# Mutational analysis of a nanobody designed against YdgT

The target was the transcription modulator YdgT of *Salmonella paratyphi* A: MTVQDYLLKFRKISSLESLEKLFDHLNYTLTDDMDIVNMYRAADHRRAELVSGGRLFDVGQVPQSVWRYVQ

The starting binder was a nanobody (VHH): EVQLVESGGGVVQPGGSLRLSCAASGFTFSTADMYWYRQAAGIERELIASIFSFDRTHYVDSVKGRFTISRDNSENTMYLQMNSLRAEDTGLYYCARDKYQGWATSAEDYYWGQGTLVTVSS

Predicted starting complex, target first:
């Protein structure tokens, strides 16, 4: 699955708590290295959106200042 | 200007260790997703290790348990500690950063270093 495919899954979630539960589940069940890497990429993007009040960011458009608030 | 400079490659015997460094500049290092790739002769570059926000890491199976990716944000430097080296680990090692915060789809969408050569002589 691509980064976009995982981002769409994460975008169905509206809280950091629920995102981390889905992330932990995927991290436990995925076995393909590229799927795992793409999932990690999408999860970080969604974390940035959620710490910005749920604001959606396009590809490559997360402001650098936002990343300081992603845990 | 983004710059990535690898160092620490060399010749080592099987079972030996090396530590590679990637000195980085021109971007906010502490939040960047960064990667180590390697390329053996006649083979495409392969991803071997990744480091993400808050130092979450991932390793491909061929290096898992032997290699450790890390970074020092105060020095803007990423590392690859390579232990229990084998002949098949021989190759040119690249550090990389994607241009799109995790959205790179091809080699042109990455910033690459020049590579550092690791030779494991049997």
């Amino acid at each position: 699955m691509t980064v976009q495919d995982y981002l769409l899954k994460f975008r169905k979630i509206s809280s950091l708590e629920s995102l981390e539960k889905l992330f932990d589940h995927l991290n436990y069940t995925l076995t393909d290295d590229m799927d795992i890497v793409n999932m990690y990429r999408a999860a970080d993007h969604r974390r940035a959106e959620l710490v910005s009040g749920g604001r959606l960011f396009d590809v490559g458009q997360v402001p650098q200042s936002v990343w300081r608030y992603v845990q | 200007e983004v710059q990535l400079v690898e160092s620490g490659g060399g010749v080592v015997q099987p079972g030996g260790s090396l530590r590679l460094s990637c000195a980085a500049s021109g971007f906010t290092f502490s939040t960047a997703d960064m990667y180590w790739y390697r390329q053996a002769a006649g083979i495409e570059r392969e991803l071997i290790a990744s480091i993400f926000s808050f130092d979450r890491t991932h390793y491909v199976d061929s290096v898992k348990g032997r290699f450790t990716i890390s970074r020092d944000n105060s020095e803007n430097t990423m590392y690859l500690q390579m232990n229990s080296l084998r002949a098949e680990d021989t190759g040119l090692y690249y550090c990389a950063r994607d241009k799109y915060q995790g959205w790179a789809t091809s080699a042109e969408d990455y910033y690459w270093g020049q590579g550092t050569l690791v030779t494991v002589s049997s």

The site comprised a helical stretch of the target from D33 to R47, nearby F23, and the C-terminal region from V59 to Q71. In the starting model, the binder's CDR2 lay against target V37 and Y40, CDR1 and CDR3 both met target R41 and W67, and CDR3 reached the target's N-terminal helix. Numbering is sequential along each chain rather than by an antibody scheme, and residues belong to the binder unless identified as the target's.

All structures and changes in binding were predicted by computation, and none was measured. Each variant was built on, and compared with, the best design so far, termed the current lead.

## 1. F52W/S53K

The CDR2 variant F52W/S53K ranked about level with the starting design, which was kept. W52 retained the packing against target V37 and Y40 and extended to target R41, while K53 formed a salt bridge with target D44 and touched target W67. These gains may have been offset by lost packing at T31 and H58.

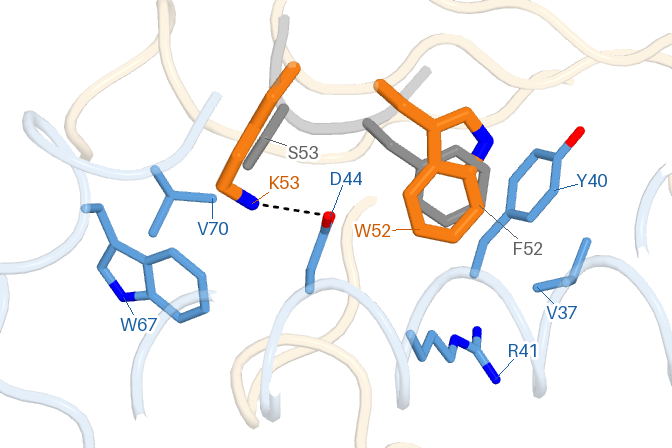
F52W/S53K beside target V37, Y40, R41, D44 and W67, with old side chains in gray, new ones in orange and target residues in blue. Throughout, dashed lines are the polar contacts of just the one model drawn; the text counts only contacts that most of the models share.

## 2. T31M

T31M, in CDR1, ranked better and became the current lead. Threonine had rested against target W67, whereas methionine found no stable partner. Any benefit was therefore probably indirect: the S53 backbone gained a hydrogen bond to target D44, and R56 a salt bridge with target E20.

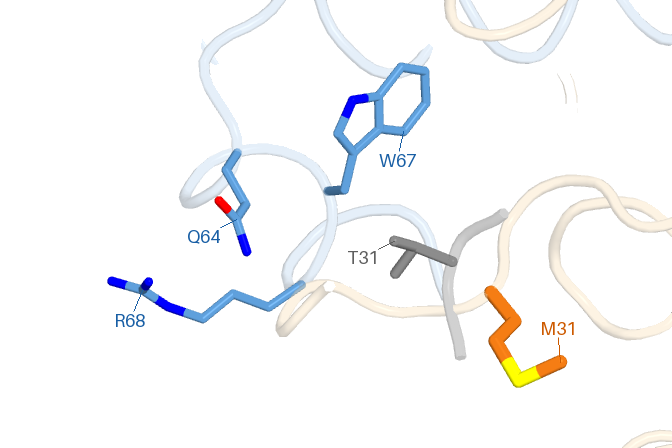
T31M with target Q64, W67 and R68.

## 3. M31T/S53L

The calculation favored M31T/S53L, and both mutations were carried forward. The restored T31 touched target W67 and hydrogen-bonded to target Q64. L53 exchanged serine's hydrogen bonds to target D44 and R47 for packing against target D44, W67 and V70. Because S53L was now the only difference from the start, it accounted for the net gain, plausibly by covering nonpolar surface.

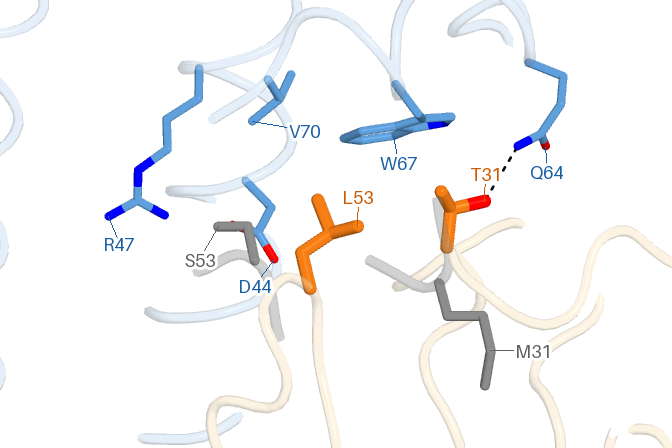
M31T/S53L among target D44, R47, Q64, W67 and V70.

## 4. F52D

F52D ranked far worse than the current lead. Phenylalanine had packed against target V37 and Y40; with aspartate, the binder could not be placed reliably. A short, charged side chain was presumably a poor substitute for a ring on this hydrophobic patch.

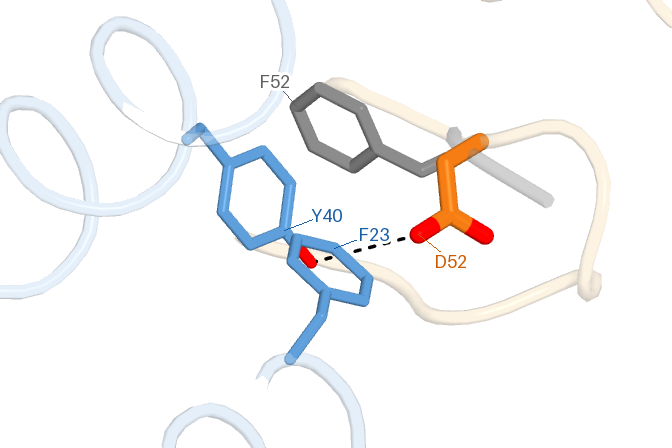
F52D near target F23 and Y40, with the previous binder superimposed on the new pose.

## 5. F54G/W103Y

F54G/W103Y was expected to enhance affinity greatly and became the current lead. In CDR2, glycine gave up phenylalanine's packing against target V70 and Q71. In CDR3, tyrosine kept tryptophan's contact with target V59 but not those with target V3 and Q4, and Y100 settled against target G60. Less bulk may have let the loops fit better, although neither mutation was tested alone.

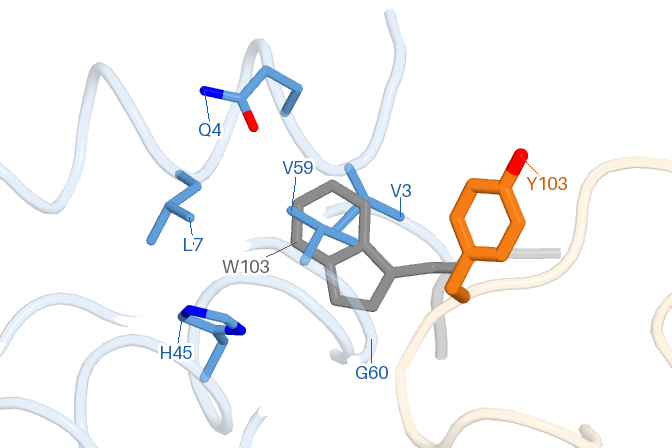
W103Y with target V3, Q4, V59 and G60.

## 6. Y35E

Y35E, in CDR1, was strongly disfavored by the calculation. Tyrosine's hydrogen bond to target R41 became a salt bridge, but the A104 backbone lost its bond to that arginine and Y100 left target G60. The new charge pair may not have repaid the cost of removing water from a carboxylate.

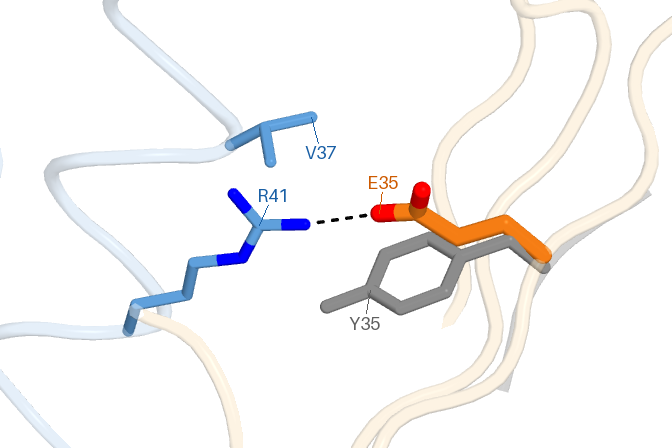
Y35E beside target V37 and R41.

## 7. G102Y/Y103R

The CDR3 variant G102Y/Y103R ranked worse. Y102 packed against target R41 and W67, where glycine had made little contact, and R103 replaced packing on target V59 with a hydrogen bond to its backbone. Both R56 and Y100 lost packing contacts, suggesting an unfavorable rearrangement that could not be assigned to either mutation.

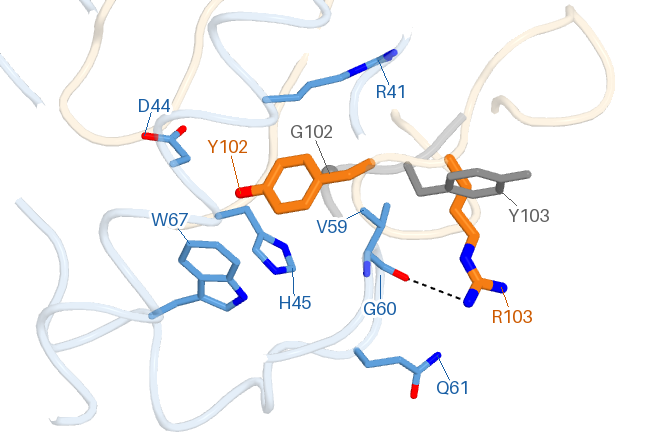
G102Y/Y103R among target R41, V59, G60 and W67.

## 8. Y100E/Q101M

Y100E/Q101M, also in CDR3, was expected to reduce affinity. E100 only grazed target G60, on which tyrosine had rested, while M101 lay against target W67 as glutamine had. Loss of either the ring or the amide could have contributed.

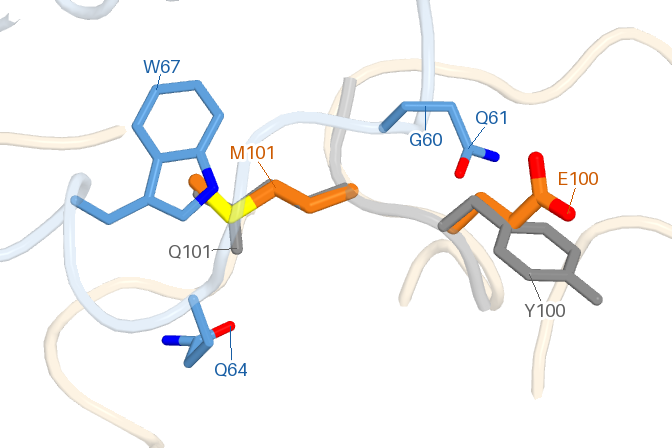
Y100E/Q101M with target G60, Q61, Q64 and W67.

## 9. H58Y

H58Y, in CDR2, left the ranking essentially unchanged and was not retained. Like histidine, tyrosine hydrogen-bonded to target D33 and packed against target I36 and V37; it also leaned on that aspartate. Either polar ring appeared adequate.

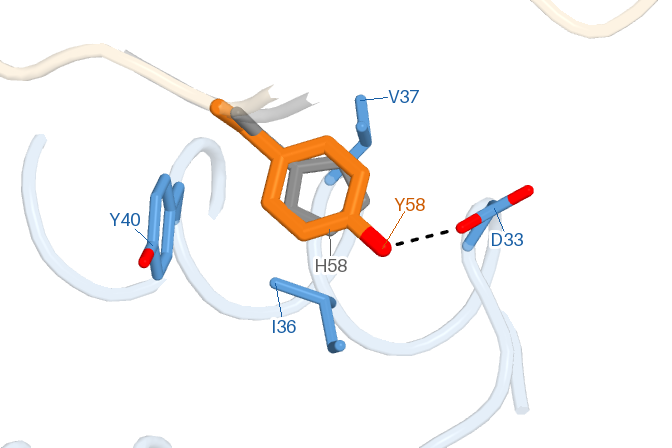
H58Y beside target D33, I36, V37 and Y40.

## 10. Q101M

On its own, Q101M ranked far worse. Methionine preserved the contact with target W67, but neighboring Y100 lost its packing against target G60. The amide may have helped position the loop, although the contacts did not explain so large a penalty. This mutation could have sufficed to cause the decline in variant 8.

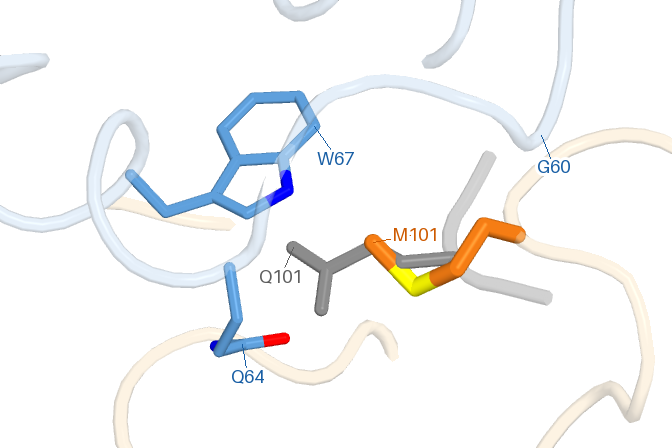
Q101M with target G60, Q64 and W67.

## 11. D33H

D33H, in the binder's CDR1, was favored by the calculation and joined the current lead. The aspartate had sat close to target D44, another negative charge. Histidine instead hydrogen-bonded to that residue and packed against it and target R41, while R56 and the L53 backbone also gained bonds to target D44. Replacing repulsion with a hydrogen bond was the likely source of the improvement.

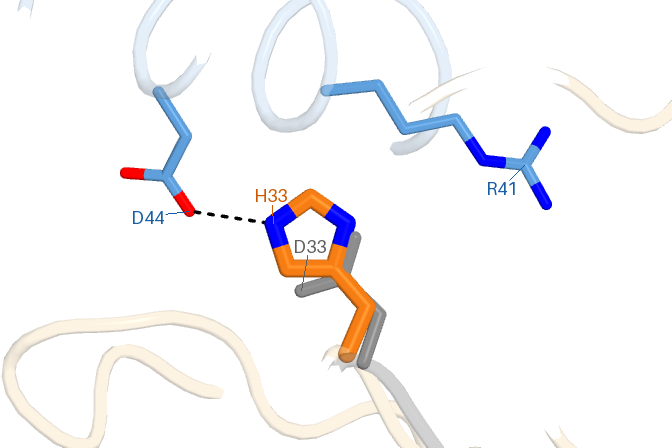
D33H beside target R41 and D44.

## 12. L53K

A large reduction in affinity was predicted for L53K. Lysine still packed against target D44 and V70 and added hydrogen bonds to the target backbone, but it lost leucine's packing on target W67. The salt bridge from R56 to target D44 also disappeared. A charged group seemed to suit this partly nonpolar surface less well than leucine did.

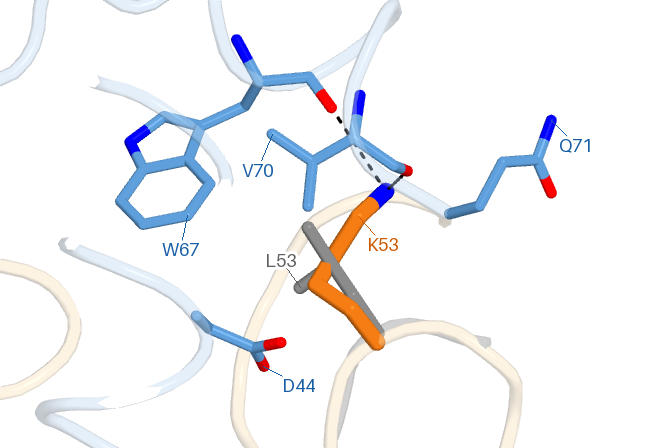
L53K among target D44, W67, V70 and Q71.

## 13. L53Y/G54L

The calculation strongly disfavored L53Y/G54L. Y53 engaged target V70 and Q71 but gave up leucine's packing against target D44 and W67, and L54 pressed on target Q71, which glycine had scarcely reached. R56 lost its salt bridge with target D44. Together, the larger side chains may have displaced CDR2.

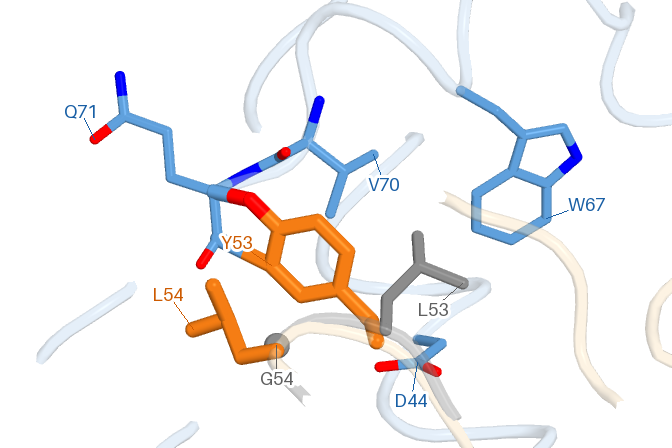
L53Y/G54L with target D44, W67, V70 and Q71.

## 14. Q101I

Q101I ranked worse than the current lead. Isoleucine maintained the contact with target W67, while R56 lost its salt bridge with target D44. As with methionine, nonpolar packing alone did not appear to replace what glutamine provided.

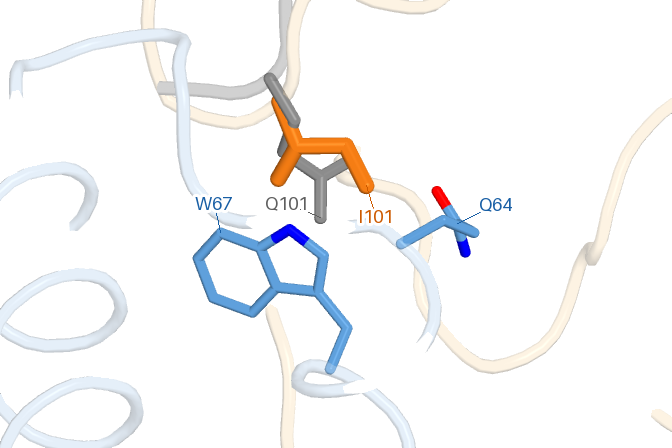
Q101I beside target Q64 and W67.

## 15. T31S/Q101I

T31S/Q101I was expected to reduce affinity. Both positions still touched target W67, but S31 lacked threonine's hydrogen bond to target Q64. Since Q101I alone had fared similarly, there was no need to invoke a further penalty from serine.

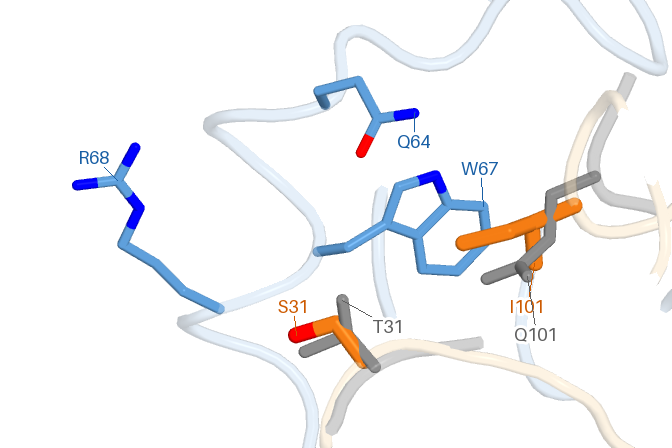
T31S/Q101I with target Q64, W67 and R68.

## 16. T31S

T31S alone ranked on a par with the current lead, and threonine was kept. Here serine preserved both the hydrogen bond to target Q64 and the packing against target W67. The methyl group thus seemed dispensable, which pointed to Q101I as the liability in the preceding variant.

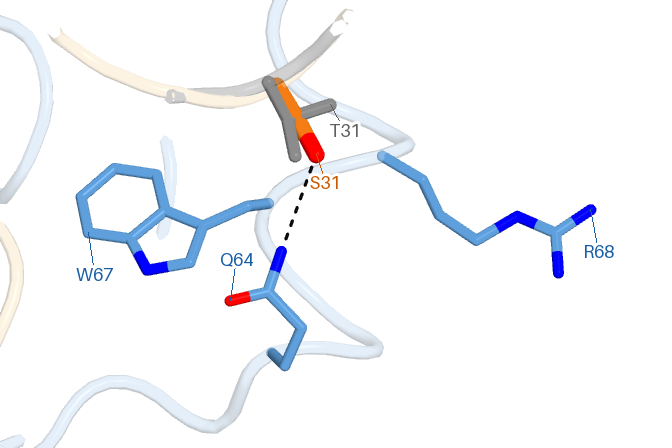
T31S beside target Q64, W67 and R68.

## 17. T57L

The calculation was indifferent to T57L, in CDR2, and it was not adopted. Both side chains only brushed target Y40, so the added hydrophobic bulk probably had little surface to cover.

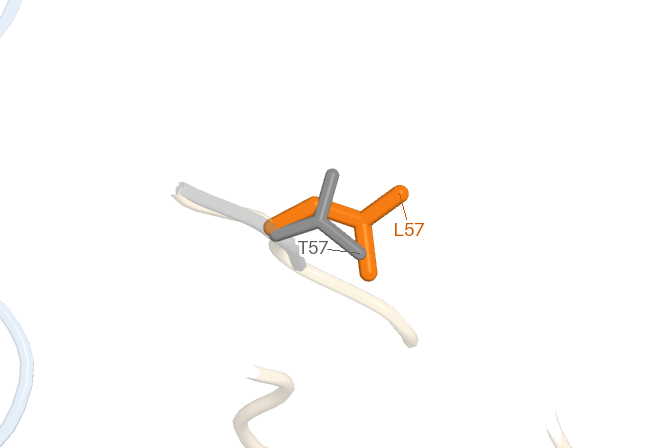
T57L, with no target residue near enough to be drawn.

## 18. G54R/Q101G

G54R/Q101G ranked far worse. Unlike glycine, R54 formed a salt bridge with target E20 and engaged target Q71, but it also brought a positive charge close to target R47. G101 lost the packing against target W67. Repulsion and the missing glutamine were both plausible causes, and this variant did not separate them.

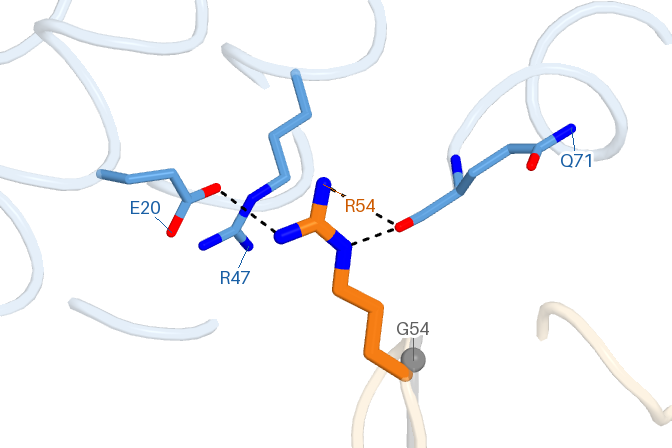
G54R among target E20, R47 and Q71.

## 19. T28H/T57Y

T28H/T57Y produced no appreciable change in predicted affinity and was not carried forward. In CDR1, threonine's marginal contact with target Q64 gave way to a hydrogen bond from H28 to target R68, while position 57 remained barely in reach of target Y40. A peripheral hydrogen bond, competing with water, may have been worth little.

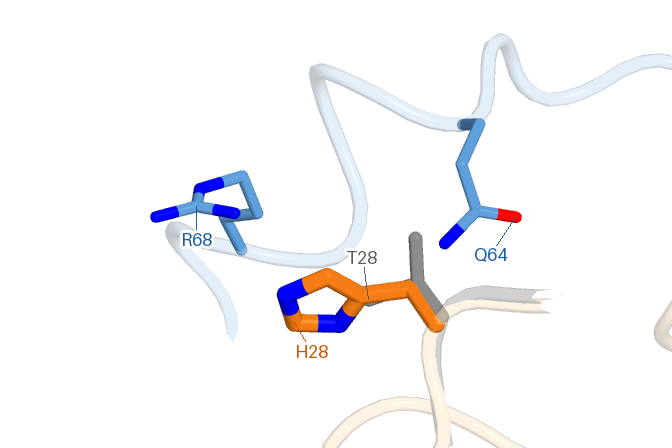
T28H with target Q64 and R68.

## The final design and the preferences of the site

The best design, obtained as variant 11, carried D33H/S53L/F54G/W103Y: EVQLVESGGGVVQPGGSLRLSCAASGFTFSTAHMYWYRQAAGIERELIASIFLGDRTHYVDSVKGRFTISRDNSENTMYLQMNSLRAEDTGLYYCARDKYQGYATSAEDYYWGQGTLVTVSS

It ranked far better than the starting nanobody, and its interface was predicted with confidence.

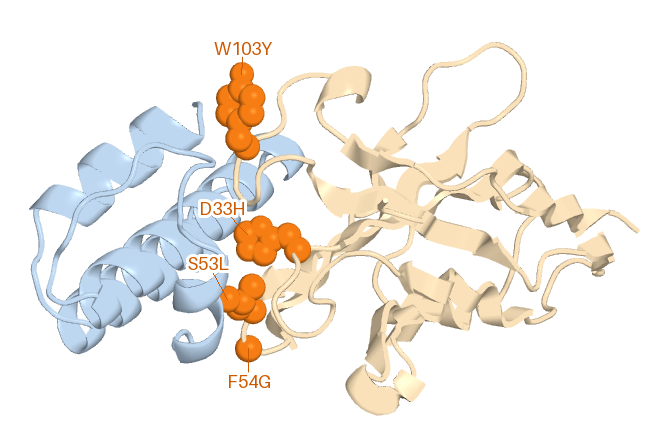
The final complex, with the target in pale blue, the binder in pale orange and side chains that differ from the start as orange spheres.

The predictions favored a polar center flanked by hydrophobic packing. At the center, target R41 formed hydrogen bonds with Y35, Y110 and the A104 backbone, while target D44 was met by H33, R56 and the L53 backbone. Histidine was preferred to an acid at position 33, as was tyrosine at 35. On the flanks, the calculation favored an aromatic ring at 52 against target V37 and Y40, and leucine at 53 against target W67 and V70.

Glutamine was the best residue tried at 101, beside target W67, and the smaller residues G54 and Y103 were favored as a pair. A small hydroxyl-bearing side chain served at 31 and a polar ring at 58, whereas the mutations at 28 and 57 made little difference.

The predictions argued against acidic residues at 33, 35 and 52, lysine in place of L53, nonpolar replacements for Q101, and the bulky combinations tried at 53/54 and 102/103. Several disfavored variants gained salt bridges, so a new charge pair was not by itself a reason to expect tighter binding, particularly where existing packing was lost.